# Reading a nanobody interface on an Lrp/AsnC regulator

The target, an archaeal Lrp/AsnC family transcriptional regulator, possibly just one domain: MMSGAFVLLTCEEQKQDIKDQIKEIQGIKSVKNVHGAYDCLAETKEMNSEDIKKLVKYNIRPIEGVRATLILKKFDTK

The starting nanobody: DVQLQESGGGLVQAGGSLRLSCAASGSTSSLSSRGWWRQAPGKEREFVARILPTGWTNLADSVKGRFTISIDSAENTLALQMNRLKPEDTAVYYCFALSSSEYWGQGTQVTVSS

Co-folded model of the target and the binder:
Amino acid sequence: MMSGAFVLLTCEEQKQDIKDQIKEIQGIKSVKNVHGAYDCLAETKEMNSEDIKKLVKYNIRPIEGVRATLILKKFDTK
Amino acid sequence: DVQLQESGGGLVQAGGSLRLSCAASGSTSSLSSRGWWRQAPGKEREFVARILPTGWTNLADSVKGRFTISIDSAENTLALQMNRLKPEDTAVYYCFALSSSEYWGQGTQVTVSS
Repeated sequence: MMSGAFVLLTCEEQKQDIKDQIKEIQGIKSVKNVHGAYDCLAETKEMNSEDIKKLVKYNIRPIEGVRATLILKKFDTK
Repeated sequence: DVQLQESGGGLVQAGGSLRLSCAASGSTSSLSSRGWWRQAPGKEREFVARILPTGWTNLADSVKGRFTISIDSAENTLALQMNRLKPEDTAVYYCFALSSSEYWGQGTQVTVSS
């Protein structure tokens, strides 16, 4: 039913406090730096897929310096 | 539910200023963000500005340094201060709010003449 997601982000380095902004979005559980093709990994709380898409479109993508987002839905573990 | 009502649009000369307002009524405590989007003739609706309940703001690159978004918490009113307006800013401006649902105002026309 509701399982949440991870969101991978690519960001412009040193533009602003992107992680701090993401942490304060309702529906975000955690955020951390990663290395490789993406720069940050955000984890959402349990929410349905449509609410995850809205959160990414309206609250994450407008953050200055965020360029690409990739939503990775979690498998239902129960 | 949330109802949004825009005001402040109109005709202005290039270089001028306008202030848009959006009064929100209903249950606003659950909103995760509020903002402004705009749509010019023949184009898709595009992002202008967004503010989080925590006070973080983001503006589109095309309006940075010219537009300011704010919330007057006493009146529960979202505002967009638009300075140094250009003809390319001509569009219908929509107030937007997000919770589990998308809420949109009816739009207010802003026309910037040269």

The site comprises target helix residues Q21, E24, D51, K54, L55, K57, Y58 and N59, and loop residues I25, Q26, M47, P62, I63 and E64. At the start, the binder's CDR1 meets target Q26 and N59, its CDR2 reaches from target D17, Q21 and E24 across to P62 and I63, and its CDR3 and framework surround target Y58.

All structures and binding effects here are computed, not measured, and may be mistaken. Numbering runs sequentially along each chain, without an antibody scheme. Substitutions are always in the binder, and each round modifies the baseline, the best design so far.

## Round 1

What does S32G/L98V/S100Y do across CDR1 and CDR3?

Prediction: It ranks far worse. In the baseline, binder S32 hydrogen-bonds to target N59, binder L98 rests on target K54 and Y58, and the binder S100 backbone bonds to that lysine. The variant has no reliable pose, but glycine and valine both remove contacting atoms, which may loosen the fit.

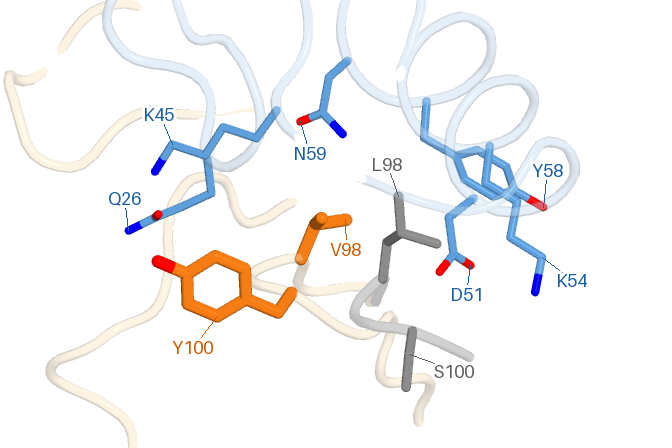
L98V and S100Y near target K54 and Y58, with old side chains gray, new ones orange and target residues blue. Throughout, dashed lines are the polar contacts of just the one model drawn; only those that persist from model to model count as bonds in the text.

## Round 2

How does L59G/F96H/S100Y fare?

Prediction: Binding is predicted to be severely impaired, and the complex is uncertain. Binder L59 in CDR2 has no lasting target contact, whereas binder F96 in CDR3 lies against target Y58. Histidine offers that tyrosine a smaller, more polar partner, though its share of the loss is unknown.

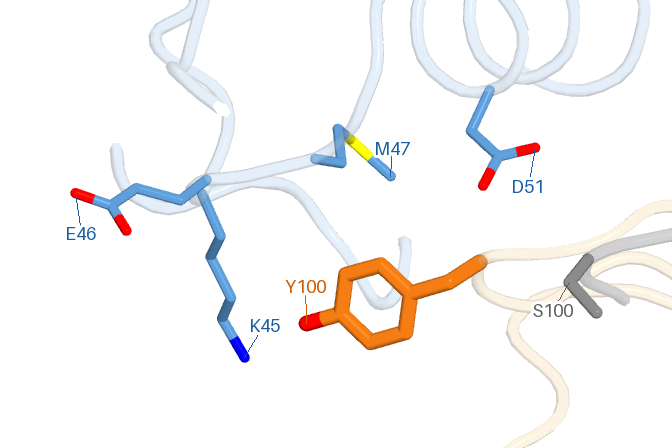
S100Y near target K45, E46, M47 and D51.

## Round 3

What follows from W56E/F96L/S101N?

Prediction: These substitutions are expected to reduce affinity sharply. Binder W56 in CDR2 covers target D17 and Q21 and hydrogen-bonds to target E24. No dependable pose emerges, but glutamate would plausibly be repelled by the two acids. Binder F96 also loses its ring, while binder S101 only grazes target K54 to begin with.

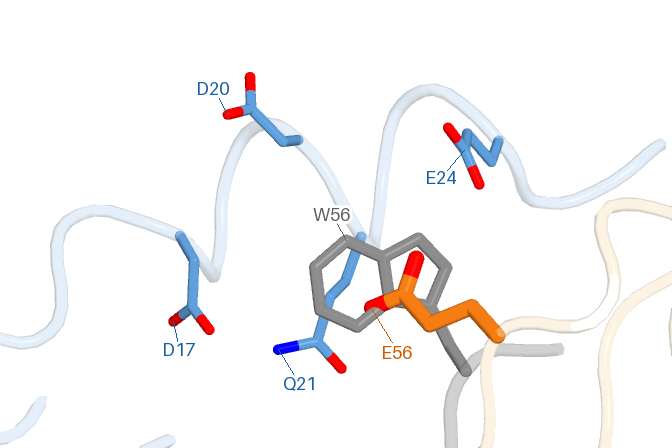
W56E near target D17, D20, Q21 and E24.

## Round 4

Where does the CDR2 pair R50K/W56M land?

Prediction: It ranks worse, with its placement unresolved. Binder R50 hydrogen-bonds to the backbone of target N59, and the shorter lysine may not reproduce that geometry. Methionine cannot donate the hydrogen bond that binder W56 gives target E24.

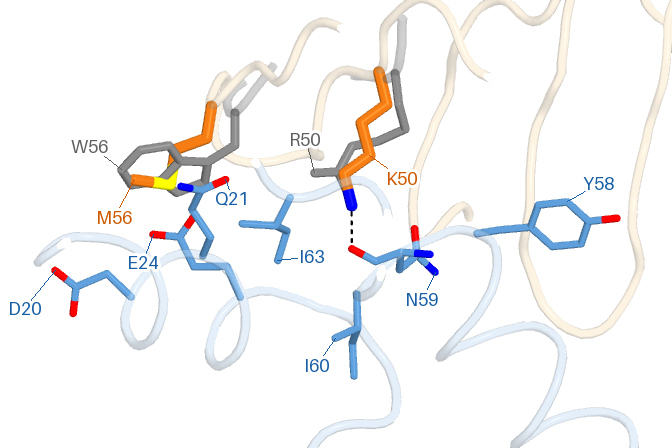
R50K and W56M near target Q21, E24 and N59.

## Round 5

What about two arginines, L59R/L98R?

Prediction: A large drop in affinity is expected. Binder L98 normally packs against target K54 and Y58, so arginine would bring positive charge close to a lysine. Repulsion is only a guess, since there is no trustworthy pose and binder L59 changes too.

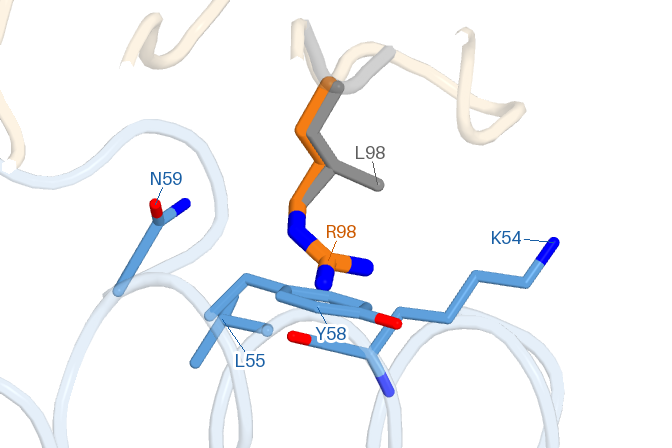
L98R overlaid on the baseline pose, near target K54, L55 and Y58.

## Round 6

How does S30G/S33D/R50K compare?

Prediction: The variant ranks far worse and finds no settled position. Binder S30 merely brushes target Q26, but binder S33 and R50 both hydrogen-bond to target N59. Altering both partners of that asparagine may weaken an anchor.

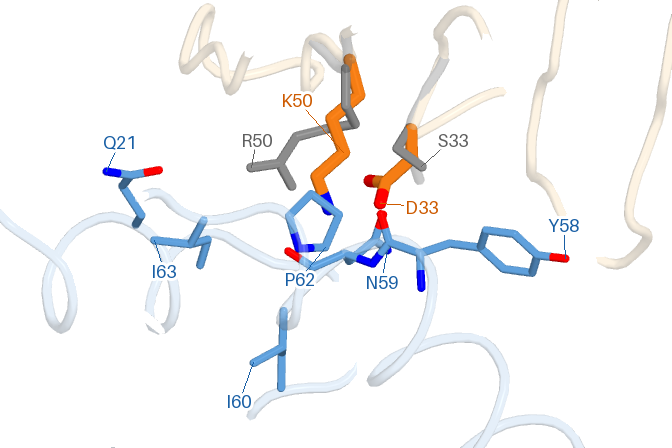
R50K and S33D overlaid on the baseline pose, near target Y58 and N59.

## Round 7

And S33D/L59F, which leaves binder R50 in place?

Prediction: This pair is predicted to impair binding greatly, again without a clear pose. Aspartate replaces the small hydroxyl facing target N59 with a charge that is costly to bury. The phenylalanine, at a position lacking steady target contact, could also contribute.

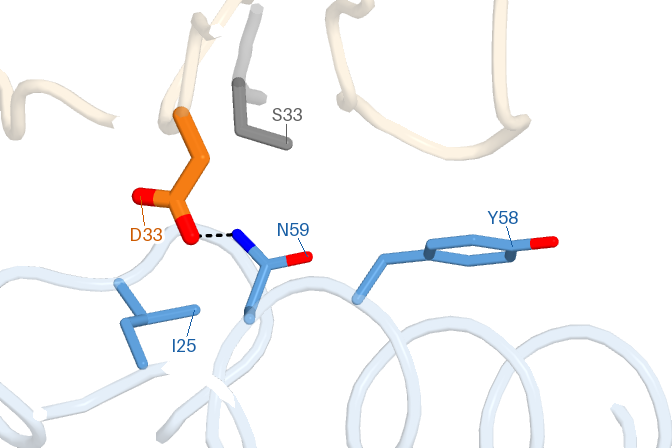
S33D near target I25, Y58 and N59.

## Round 8

What happens with N58P/F96L?

Prediction: It ranks far worse. Binder N58 in CDR2 hydrogen-bonds to target Q21 and packs against target P62 and I63. Proline cannot make that side-chain bond and may distort the backbone, while leucine removes an aromatic neighbour of target Y58. The modelled complex is too uncertain to separate these effects.

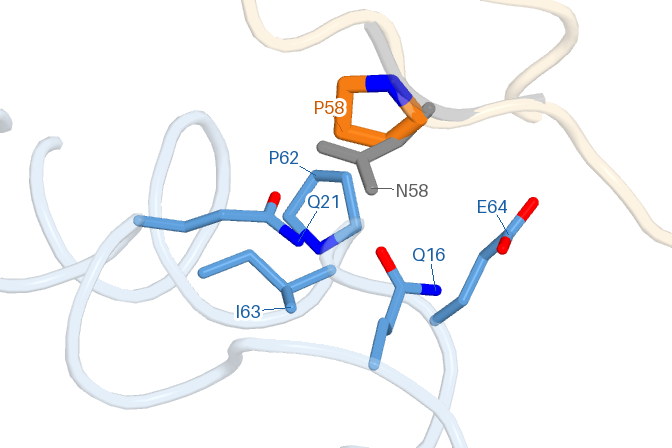
N58P overlaid on the baseline pose, near target Q21, P62 and I63.

## Round 9

What do the same positions give as N58S/F96M?

Prediction: The design ranks about the same, and the baseline stays. Binder S58 gives up target Q21 and I63, but still touches target P62 and now hydrogen-bonds to its backbone. Binder M96 packs against target Y58 as phenylalanine does. One polar bond seems to stand in for another, and position 96 apparently need not be aromatic.

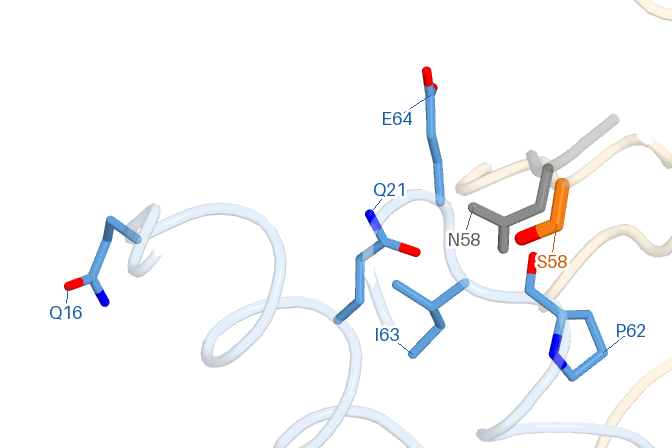
N58S near target Q21, P62 and I63.

## Round 10

How does P53S/W56R/E102D turn out?

Prediction: Affinity is expected to fall steeply, and no convincing pose remains. Binder P53 hardly touches target Q26 but may shape CDR2. Arginine replaces the ring over target D17 and Q21. In CDR3, binder E102 packs against target K54 and Y58 and hydrogen-bonds to the tyrosine, which the shorter aspartate may not reach.

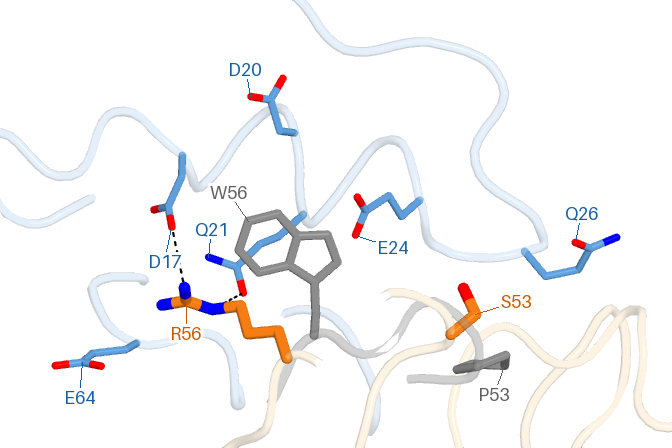
W56R and P53S near target D17, Q21, E24 and Q26.

## Round 11

What comes of R50Q/N58W/L59K, all in CDR2?

Prediction: The trio ranks far worse, with no secure placement. It replaces the binder side chains that hydrogen-bond to target N59 and Q21. Tryptophan may also be too large for the space binder N58 occupies beside target P62 and I63.

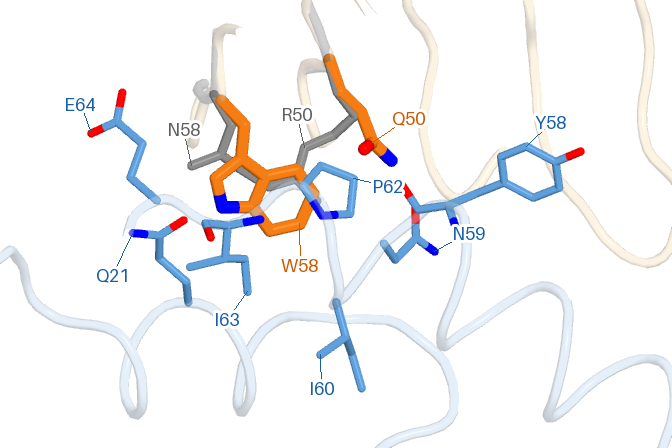
N58W and R50Q overlaid on the baseline pose, near target Q21, N59, P62 and I63.

## Round 12

What does L31N/N58S/L59K do?

Prediction: It is predicted to impair binding badly, leaving the pose in doubt. N58S is tolerated in round 9, so suspicion falls on its companions. Yet binder L31 in CDR1 only skims target Q26, and binder L59 holds no steady contact, so the contacts do not explain this loss.

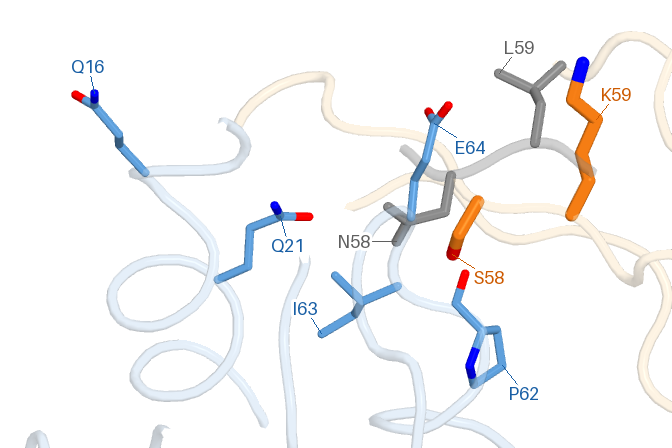
N58S and L59K near target Q21, P62 and E64.

## Round 13

How about S33Y/L59N/F96Y?

Prediction: This ranks far worse and yields no reliable complex. Tyrosine may crowd the spot where binder S33 bonds to target N59, and binder F96 gains a hydroxyl beside target Y58. Every variant altering binder L59 has fared poorly, though each carries other substitutions too.

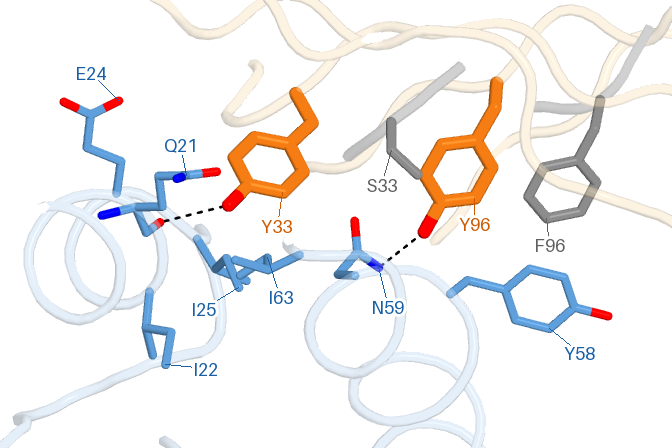
S33Y and F96Y near target I25, Y58 and N59.

## Round 14

What is the effect of R50F/W56R/L98F?

Prediction: It ranks far better and becomes the baseline. Binder F50 trades the backbone bond to target N59 for packing on target P62 and I63. Binder F98 leaves target K54 and Y58 for I25, L55 and N59. Binder R56 still lies against target Q21 and forms a salt bridge with target D17, in place of tryptophan's bond to target E24.

Neighbours adjust as well. Binder S32 exchanges its bond to target N59 for one to the Q26 backbone and packs on target I25, while binder L52 gains target Q21. Binder N58 and K64 lose packing on target P62 and E64, respectively.

Covering nonpolar patches with rings plausibly helps, but no substitution is tested alone. W56R also appears in round 10, a reminder that one substitution can belong to both losing and winning combinations.

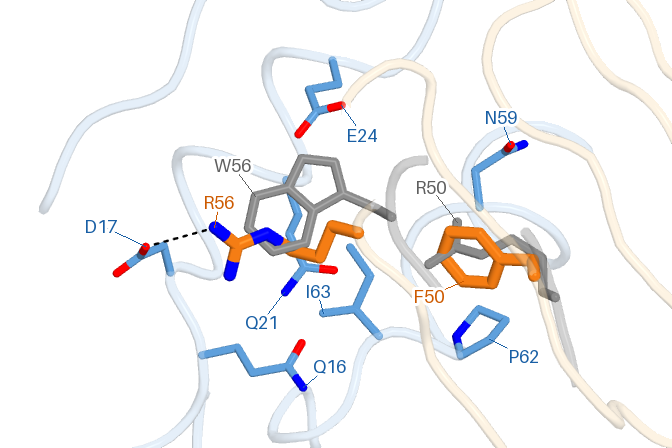
W56R and R50F near target D17, Q21, P62 and I63.

## Round 15

What does F98H/S101E do in CDR3?

Prediction: The pair is expected to enhance affinity, and it is carried forward. Binder H98 keeps the packing on target L55 and N59, shifts from target I25 to Q26, and hydrogen-bonds to the Q26 backbone. A polar ring seems well suited to this partly polar patch. Binder E101, like the serine before it, scarcely touches target D51.

Meanwhile, binder E102 gains a hydrogen bond to target N59 and sheds a close like-charge approach to target D51, at the cost of a salt bridge with target K54. Either substitution could drive that rearrangement.

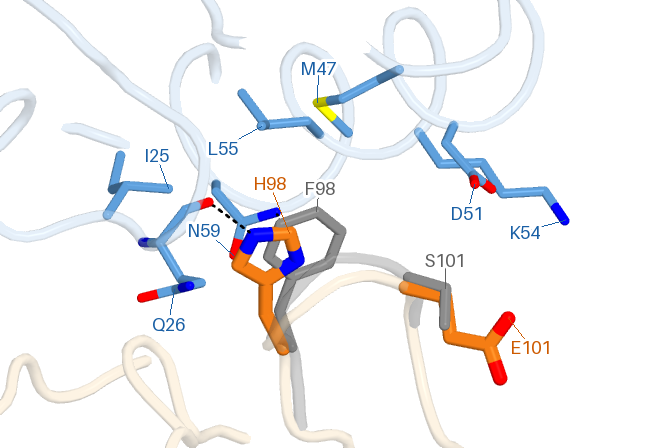
F98H and S101E near target Q26, D51, L55 and N59.

## Round 16

What do two more rings, L52F/S99F, bring?

Prediction: They are predicted to impair binding markedly. Binder L52 in CDR2 already fits against target Q21 and E24, and binder S99 in CDR3 just grazes target Q26. The extra bulk may not fit, though without a credible pose no clash can be identified.

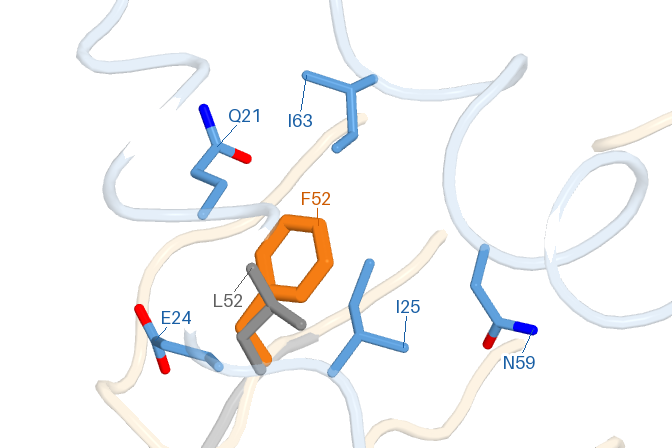
L52F overlaid on the baseline pose, near target Q21, E24 and I25.

## Round 17

Where does F50W/R56F/N58Q leave the design?

Prediction: It ranks far worse, its position unresolved. Tryptophan may overfill the space binder F50 takes at target P62 and I63, and phenylalanine removes the charge beside target Q21. The longer glutamine may misalign the bonds from binder N58 to target Q21 and the E64 backbone.

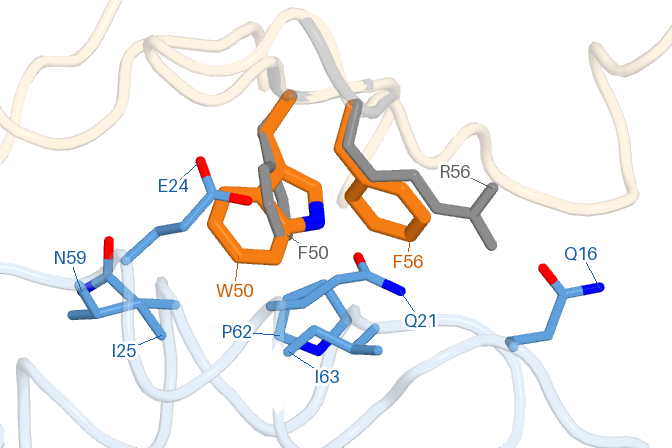
F50W and R56F overlaid on the baseline pose, near target Q21, P62 and I63.

## Round 18

How does T54E/N58D/F96S perform?

Prediction: Much reduced affinity is expected, with no firm pose. Binder T54 in CDR2 bonds to target E24 through both backbone and side chain, so glutamate would set acid against acid. Aspartate lacks the amide donor that binder N58 can offer the target E64 backbone. Binder F96 by now has only marginal contact with target Y58 and N59.

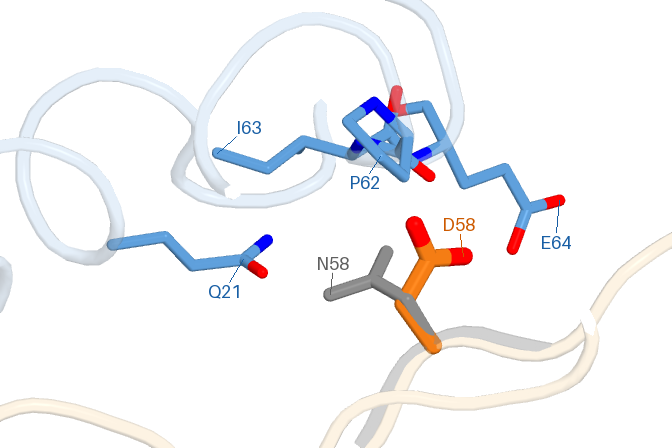
N58D overlaid on the baseline pose, near target Q21, I63 and E64.

## Round 19

What results from S32E/F96Y?

Prediction: The variant ranks far worse. Binder E32 keeps serine's contacts with target Q26 but loses target I25. Binder Y96 packs on target Y58 and bonds to target N59, and binder W37 gains target P62. However, binder E102 loses those same Y58 and N59 contacts, and binder H98 leaves target L55. The new contacts may simply displace more useful ones.

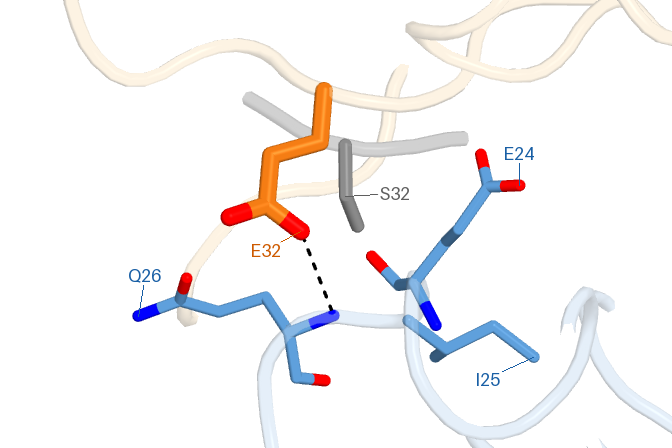
S32E near target E24, I25 and Q26.

## What this target wants

The best design comes from round 15. It carries R50F/W56R/L98H/S101E relative to the start and ranks far better, with a confidently modelled interface.

Its sequence: DVQLQESGGGLVQAGGSLRLSCAASGSTSSLSSRGWWRQAPGKEREFVAFILPTGRTNLADSVKGRFTISIDSAENTLALQMNRLKPEDTAVYYCFAHSSEEYWGQGTQVTVSS

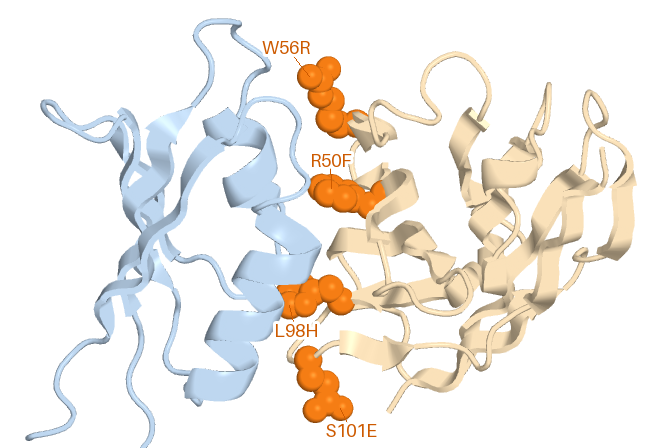
The final complex, with the target pale blue, the binder pale orange and side chains that differ from the start as orange spheres.

The predictions favor aromatic cover for the target's nonpolar surfaces: binder F47 and F50 on target P62, with F50 also reaching I63, and binder W37 and W104 on target Y58. At binder position 98 they favor a ring, particularly histidine, which combines packing on target L55 with a bond to the Q26 backbone.

Around these, they favor compact hydrogen-bonding residues: binder S32 at target Q26, S33 at target N59, T54 at target E24, and N58 at target Q21 and E64. Binder L52 and R56 pack on target Q21, although the arginine's salt bridge with target D17 is not seen in the final model. Binder E102 spans target K54, Y58 and N59, and binder K64 pairs with target E64.

They disfavor acids at binder positions 32, 33, 54, 56 and 58, extra bulk at 33, 52 and 58, and replacement of binder L59. Because those substitutions all come in combinations, mostly without a dependable pose, each caution is an inference.